Mutating a minibinder against a helix-turn-helix protein

The target is a helix-turn-helix protein from the Rhizobium/Agrobacterium group, or possibly one domain of it.

Target sequence: MITAAQIRGARAMIGLSLEELSTASNLPVSAVAAVETEDAAPASNIVHALKAALEAHGIVFLASGNLDAGGPGIRLKLRDDEDDGIRPENLNSTNDD

Starting binder sequence: DSLVRVTVVYEGGILRVRVGDFRIEAETTDKKRIRRILRFVRELLRDEPDYNIDFEGIELEAAQ

Predicted complex (target, then binder):
């Protein structure tokens, strides 16, 4: 189960605005914001889309009890692209074409 | 517990942060990314009345 804190932290780690994550996940900005505020149990397709978009940017979501029974978390595995390998315009809406 | 334990360790290009049970790991030398991560940690702690931050191995501009 992915939490709002995991999503907020993942977005902060990779440096996306809400609008950029909205574009990357193909979700309205309002849907992204609602998930991050824990206002409701969002639809599973919304959470799945956010997870997929964040994983595409190098995020690994750590579940509770994963590995050493540690708590939930997030890990960024991307290293070679942290400076300029990111092409947000490529992730923008080019996949919709 | 009345305190949330926060640890921040940066060694070998890997930032490891814990906030209570929540874990963050990032392979990065980008100081802007590190700052964004630490800002997120501060936001998590905004509603906590008591917390203890333990800094080890940090060589960030924000740390100095």
């Amino acid at each position: 189960m992915i939490t709002a804190a995991q999503i907020r932290g993942a977005r902060a780690m990779i440096g996306l605005s809400l609008e950029e994550l909205s574009t990357a996940s193909n979700l309205p900005v309002s849907a992204v914001a609602a998930v991050e505020t824990e206002d409701a149990a969002p639809a599973s397709n919304i959470v799945h889309a956010l997870k997929a978009a964040l994983e595409a940017h190098g995020i690994v979501f750590l579940a509770s009890g994963n590995l050493d029974a540690g708590g939930p978390g997030i890990r960024l595995k991307l290293r070679d692209d942290e400076d300029d390998g990111i092409r947000p315009e490529n992730l923008n809406s080019t996949n919709d074409d | 517990d009345s305190l949330v334990r926060v640890t921040v360790v940066y060694e070998g290009g890997i930032l490891r942060v814990r906030v209570g049970d929540f874990r963050i790991e990032a392979e990065t030398t980008d100081k802007k990314r590190i700052r964004r991560i630490l800002r997120f940690v501060r936001e998590l702690l905004r509603d906590e009345p008591d917390y203890n931050i333990d800094f080890e191995g940090i060589e960030l501009e924000a740390a100095q």

All structures and binding effects described here come from computation, and none has been measured.

Does the E27L+R36L+F40I variant retain less affinity for the target than the starting design? Yes, it is predicted to retain far less. In the starting binder, E27 on the third strand makes a backbone hydrogen bond with target L76. On the binder's helix, R36 hydrogen bonds to the backbone of target A12 and M13, while F40 rests against target R8 and G9. The variant cannot be placed on the target with confidence. Leucine lacks arginine's hydrogen-bonding side chain and isoleucine lacks phenylalanine's flat ring, so either loss could matter, but the effects cannot be separated. The starting design remains the current lead.

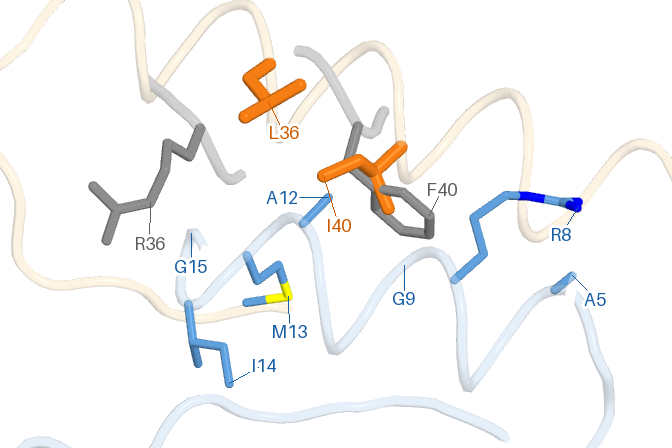
F40I and R36L near target R8, G9, A12 and M13, with old side chains in gray, new ones in orange and target residues in blue. Throughout, dashed lines are the polar contacts of just the one model drawn; the discussion ignores those that don't recur across predictions.

True or false: the E27P+N52V+A63I variant would outperform the current lead in binding the target. True, it is predicted to do better. Proline has no backbone NH, and binder position 27 trades its hydrogen bond with target L76 for packing against L76 and L78. Binder A26 also settles against target M13. Positions 52, on the fourth strand, and 63, in a loop, have no lasting contact before or after. A nonpolar ring beside target leucines is a plausible source of the gain, though E27P is not tested alone. All three mutations are carried forward.

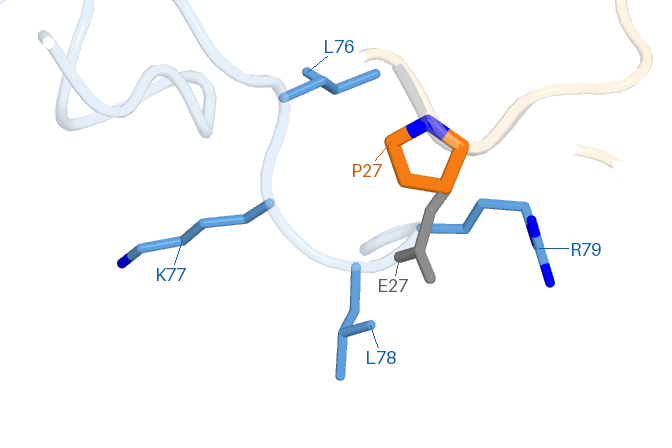
E27P near target L76, K77, L78 and R79, with the old binder laid onto the new pose.

Is the A26K+T28N+I37P variant a weaker or stronger partner for the target? Much weaker, the prediction suggests, and no reliable bound structure emerges. In the current lead, both A26 on the binder's strand and I37 on its helix touch target M13, while the loop residue T28 has no regular contact. Lysine brings a long, charged side chain to a nonpolar spot, and proline tends to disrupt a helix. Either could spoil the fit around M13. The variant is dropped.

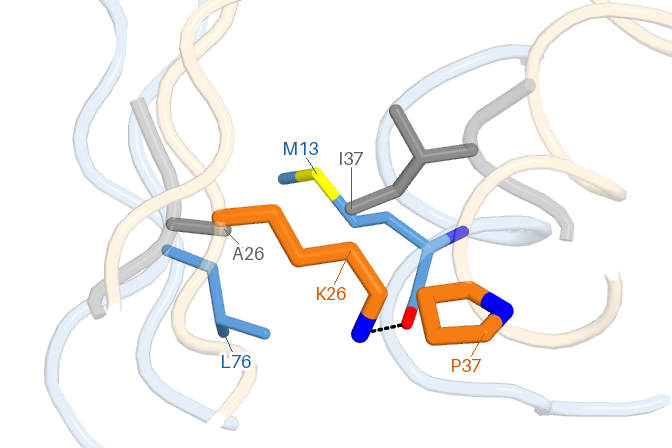
A26K and I37P near target M13 and L76.

True or false: V8I+D30S+L60P would boost the binder's affinity for the target. True, predicted affinity goes up. The binder's loop residue D30 has no settled contact, whereas its replacement, S30, lies against target D80. This stretch of the target is rich in aspartate, so removing a negative charge may ease repulsion. Binder positions 8, on the first strand, and 60, in a loop, stay out of contact, although they could contribute through the fold. The credit belongs to the set, and this variant becomes the current lead.

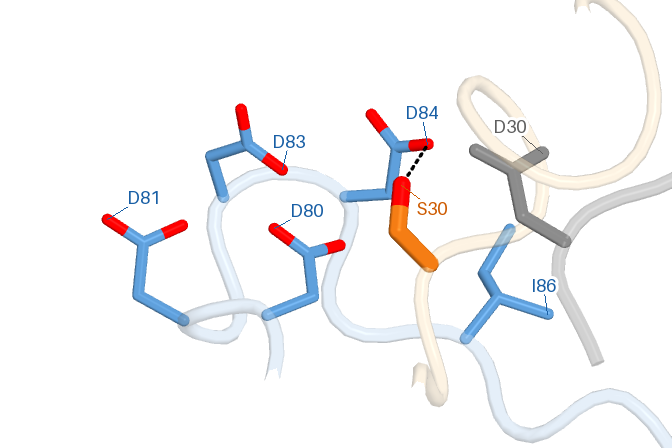
D30S near target D80, D81, D83, D84 and I86.

If we make P27L+T29N+F40H, do we lose affinity? Yes, computed affinity falls sharply. Binder P27 sits against target L76, but L27 only grazes it, and loop position 29 has just glancing contacts with either side chain. Binder H40 keeps the packing on target R8 and G9 and hydrogen bonds to the backbone of A5. Elsewhere, binder E25 and R33 gain salt bridges with target R75 and E82, and binder I24 takes over from A26 in touching target M13. The new polar contacts may not repay looser packing at 27 and a less hydrophobic ring at 40. The current lead stays.

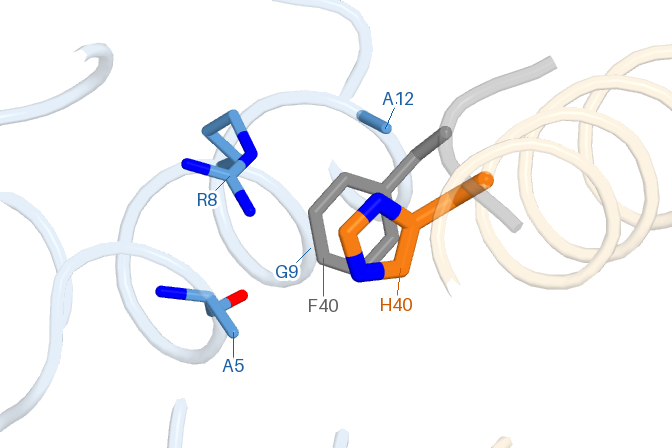
F40H near target A5, R8, G9 and A12.

Should D47N go into an affinity-maturation round? It is optional, since predicted binding seems unaffected. Position 47 lies on the binder's helix, and neither aspartate nor asparagine stays in contact with the target. Removing a charge while keeping the shape apparently matters little here. The current lead keeps D47.

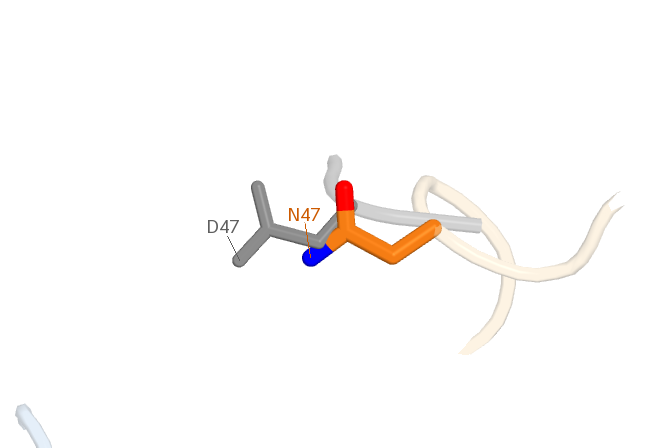
D47N, with no target residue close enough to be drawn.

Does the I24V variant retain less affinity for the target than the current lead? No, it is expected to retain about the same. Binder I24, on the third strand, packs against target I74, and valine does too. Both side chains are nonpolar, branch close to the backbone and suit a strand, so the extra carbon of isoleucine seems dispensable. With no gain, I24 stays.

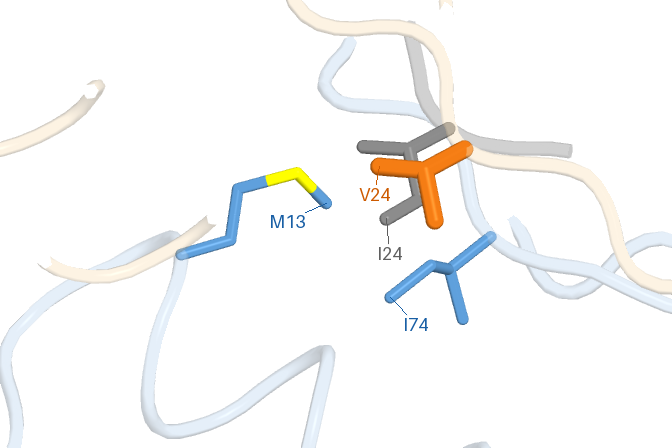
I24V near target M13 and I74.

True or false: the D1S variant would outperform the current lead in binding the target. True, it comes out ahead in the prediction. Neither residue at the binder's N-terminus holds a contact with the target, and the only change at the interface is that binder A26 loses its packing on target M13. The contacts do not explain the gain. D1S is carried forward into the current lead.

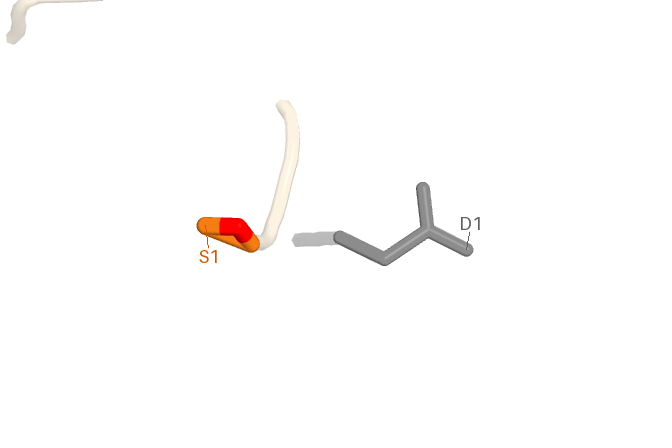
D1S, with no target residue near enough to appear.

Is the E11R+G13D+E43D variant a weaker or stronger partner for the target? Apparently neither, as modelled. In a binder loop, G13 has no persistent contact, while D13 makes a backbone hydrogen bond to target R79. Binder A26 regains its packing on target M13. Positions 11, on the first strand, and 43, on the helix, remain off the interface. The added contacts bring no net benefit, and none of the mutations is kept.

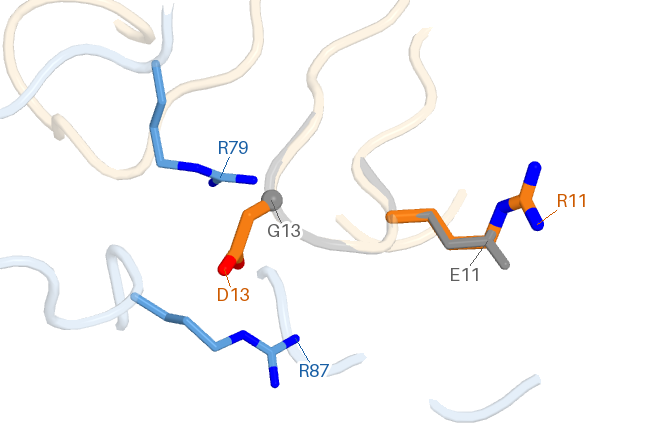
G13D and E11R with target R79 and R87, the old binder laid onto the new pose.

True or false: D21M+I24L+A26L would boost the binder's affinity for the target. False; predicted affinity goes down a long way. Binder D21, in the loop before the third strand, only brushes target G71 and P72, whereas M21 packs on G71 and makes a backbone hydrogen bond with it. Binder L24 reaches target M13 as well as I74, and L26 presses on M13 and L76, which alanine scarcely reaches. Binder F22 and I37 also gain packing on target I74 and A12. The richer contacts do not account for the loss. Perhaps two leucines crowd the space around M13 or strain the strand. The variant is set aside.

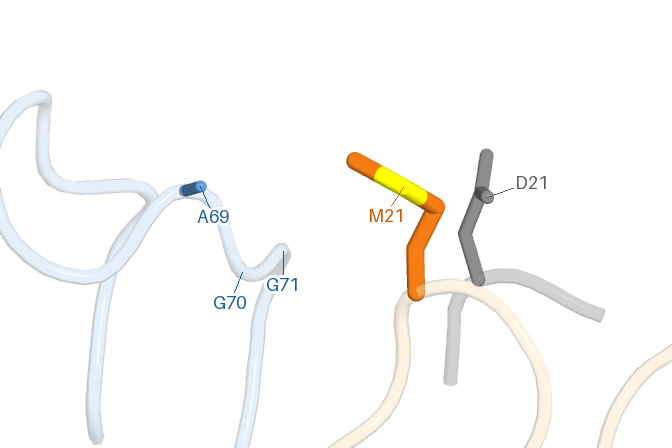
D21M near target A69, G70 and G71.

If we make G13D alone, do we lose affinity? Yes, the computed loss is large. This time the binder's D13 finds no stable partner on the target, and the only new contact is a salt bridge from binder E25 to target R75, which does not explain the drop. Glycine allows loop shapes that aspartate adopts less easily, and aspartate adds negative charge. Any such cost would have to be offset in the earlier tie, E11R+G13D+E43D, perhaps by E11R, but that is an inference. G13 stays.

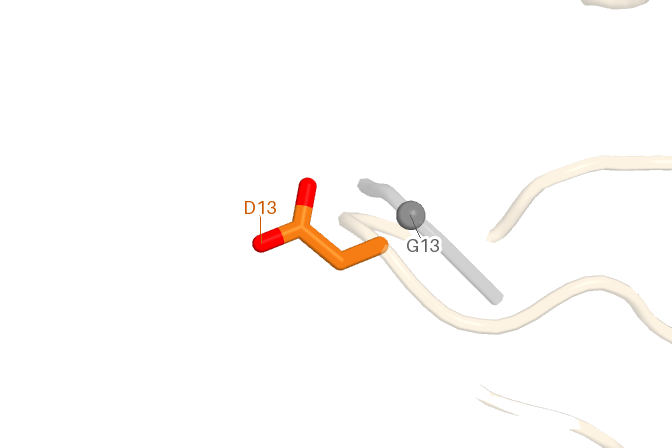
G13D with the old binder laid onto the new pose and no target residue close enough to be drawn.

Should D54T go into an affinity-maturation round? It could go either way, as modelled binding is about level. Position 54 is on the binder's fourth strand and has no sustained target contact as aspartate or threonine. Binder T29 picks up packing on target P88, with no evident benefit. Threonine generally suits strands, but the current lead keeps D54.

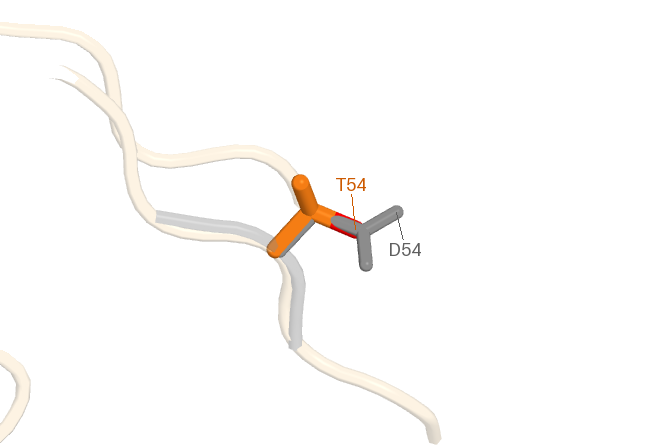
D54T with the old binder laid onto the new pose and no target residue within drawing range.

Does the E43D variant retain less affinity for the target than the current lead? No, it is predicted to hold about as much. The mutation shortens an acidic side chain on the binder's helix that does not engage the target in either form. Binder A26 again touches target M13, a contact that comes and goes without tracking the outcome. Being neutral alone, E43D is a less likely explanation than E11R for the earlier tolerance of G13D. It is not adopted.

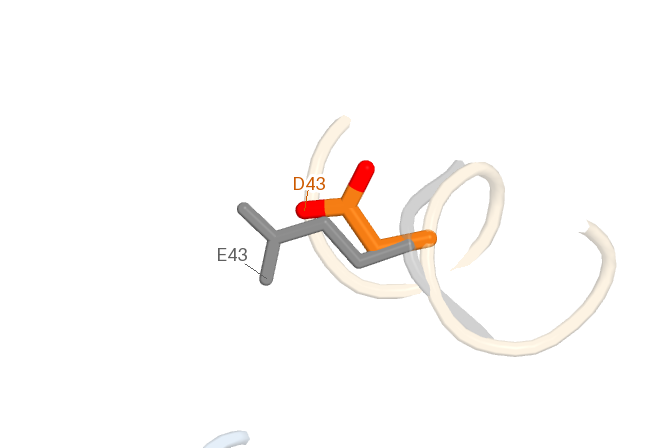
E43D, with no target residue close enough to be shown.

True or false: the G13D+R46E+I58V variant would outperform the current lead in binding the target. False, it is expected to underperform by a wide margin. Binder D13 now forms a salt bridge with target R79, where glycine has no steady contact. Binder positions 46, on the helix, and 58, in a loop, stay clear of the target. G13D alone already gives a large predicted loss, so it may be responsible here, although R46E adds more negative charge and could contribute. The salt bridge does not rescue the variant, and the current lead stands.

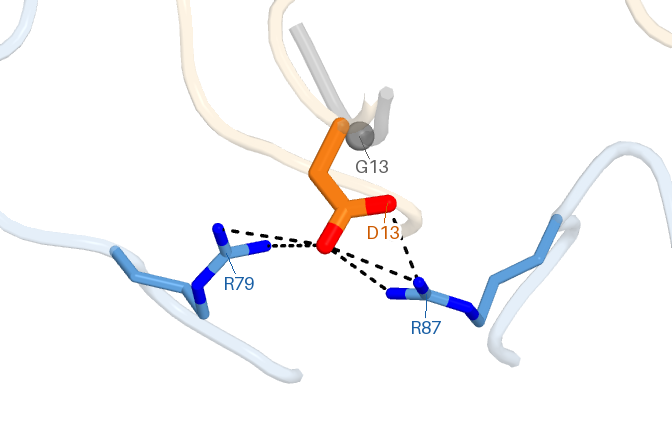
G13D near target R79 and R87, with the old binder laid onto the new pose.

Is the E61D variant a weaker or stronger partner for the target? Neither, to judge from the prediction. Near the binder's C-terminus, E61 has no lasting contact, and D61 just skims target N92 and S93. The charge is unchanged, and so light a touch between two chain ends probably adds little. E61 stays.

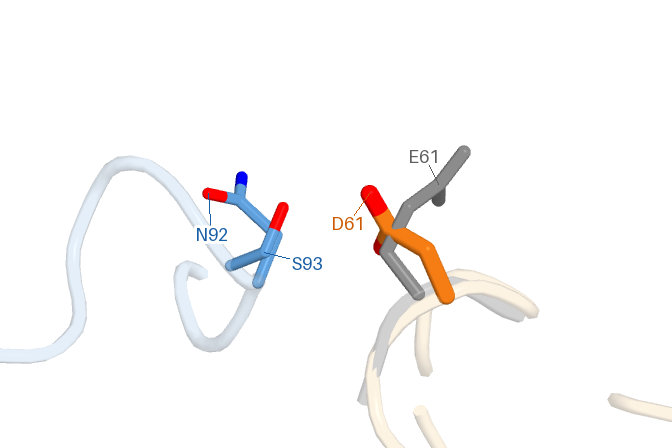
E61D near target N92 and S93, with the old binder laid onto the new pose.

True or false: R23Q+F40H+L44K would boost the binder's affinity for the target. False; modelled affinity drops steeply. Binder R23 packs on target L62 and G70, hydrogen bonds to the backbone of G71, and pairs its own backbone with P72 and I74. Glutamine keeps those hydrogen bonds but packs on target L67 instead. Binder H40 still meets target R8 and G9 but exchanges A5 for A12, and position 44 on the helix remains marginal as lysine. Binder F22 gains contact with target I74. Arginine's reach and charge or phenylalanine's hydrophobic ring may be what is missing, though neither mutation is tested alone. The variant is not kept.

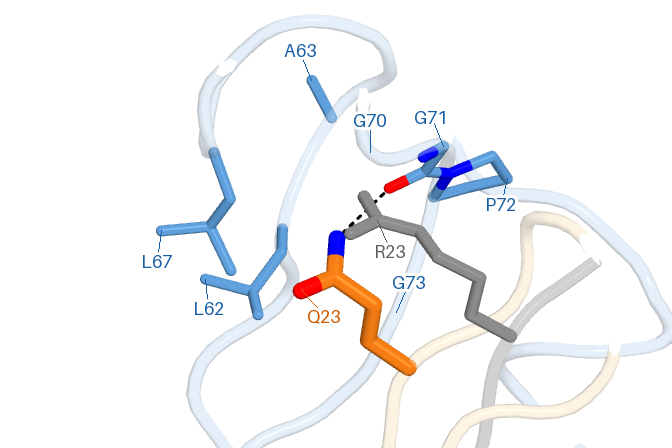
R23Q near target L62, L67, G70, G71, P72 and I74.

If we make F22Y+R23M+K32E, do we lose affinity? Yes, predicted affinity falls a great deal, and the binder shifts on the target. Binder Y22 keeps phenylalanine's packing on target A5, Q6 and G73 and adds a hydrogen bond to the backbone of A5. Binder M23 retains only the backbone pairing with target P72 and I74, losing arginine's other contacts. On the binder's helix, K32 makes a backbone hydrogen bond to target D84, but E32 has no stable contact and may be repelled by that acidic region. Any of the three could contribute, and the current lead is unchanged.

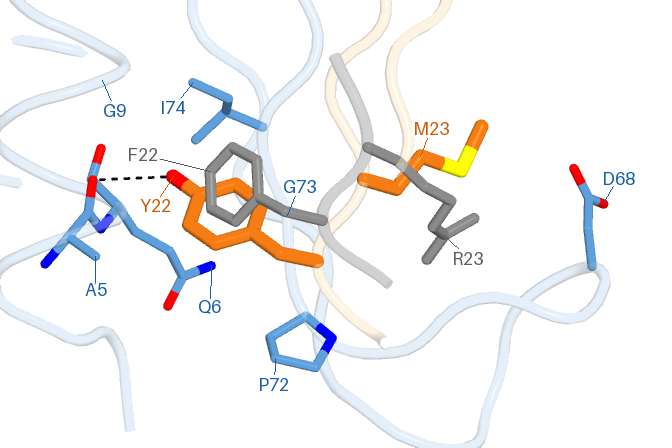
R23M and F22Y near target A5, Q6, P72, G73 and I74.

The best design overall carries D1S+V8I+E27P+D30S+N52V+L60P+A63I. It is predicted to bind far better than the starting design, and its modelled interface is a confident one.

Final binder sequence: SSLVRVTIVYEGGILRVRVGDFRIEAPTTSKKRIRRILRFVRELLRDEPDYVIDFEGIEPEAIQ

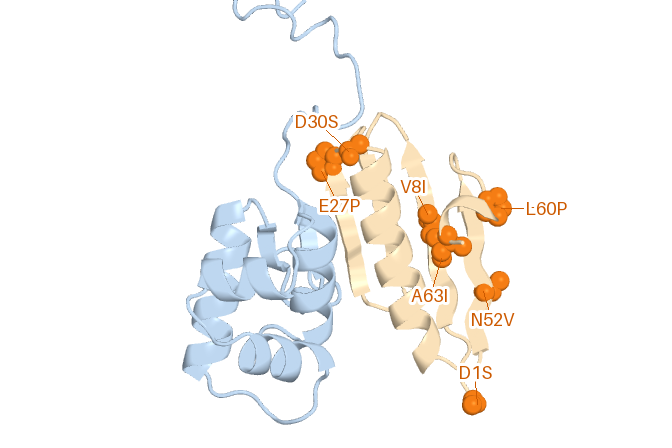
The whole final complex, with the target in pale blue, the binder in pale orange and the side chains that differ from the start as orange spheres.

For this target, the predictions favor a binder that pairs a strand with the target's strand and lays a helix against the target's helix. On the binder's strand, the backbones of R23 and E25 bond to target P72, I74 and L76. The favored side chains are phenylalanine at 22 against target A5, Q6 and G73, arginine at 23 reaching L62 and G70, isoleucine or valine at 24 against I74, a small residue at 26, and proline at 27 against L76.

On the binder's helix, the predictions favor arginines at 33 and 36 to bond with the target backbone around A12 and M13, isoleucine at 37 against M13, and phenylalanine at 40 over A5, R8 and G9. Near the target's acidic stretch, they favor neutral S30 along with K31 and K32, which make backbone hydrogen bonds to target D84. Away from the interface, they prefer serine to aspartate at binder position 1.

The predictions argue against G13D on its own. More tentatively, because these changes come only in combinations, they disfavor bulky residues at 26, leucine at 27, proline at 37, a negative charge at 32, and replacing R23, R36 or F40. Extra contacts alone are a poor guide, since several variants gain hydrogen bonds, salt bridges or packing and are still predicted to bind far more weakly.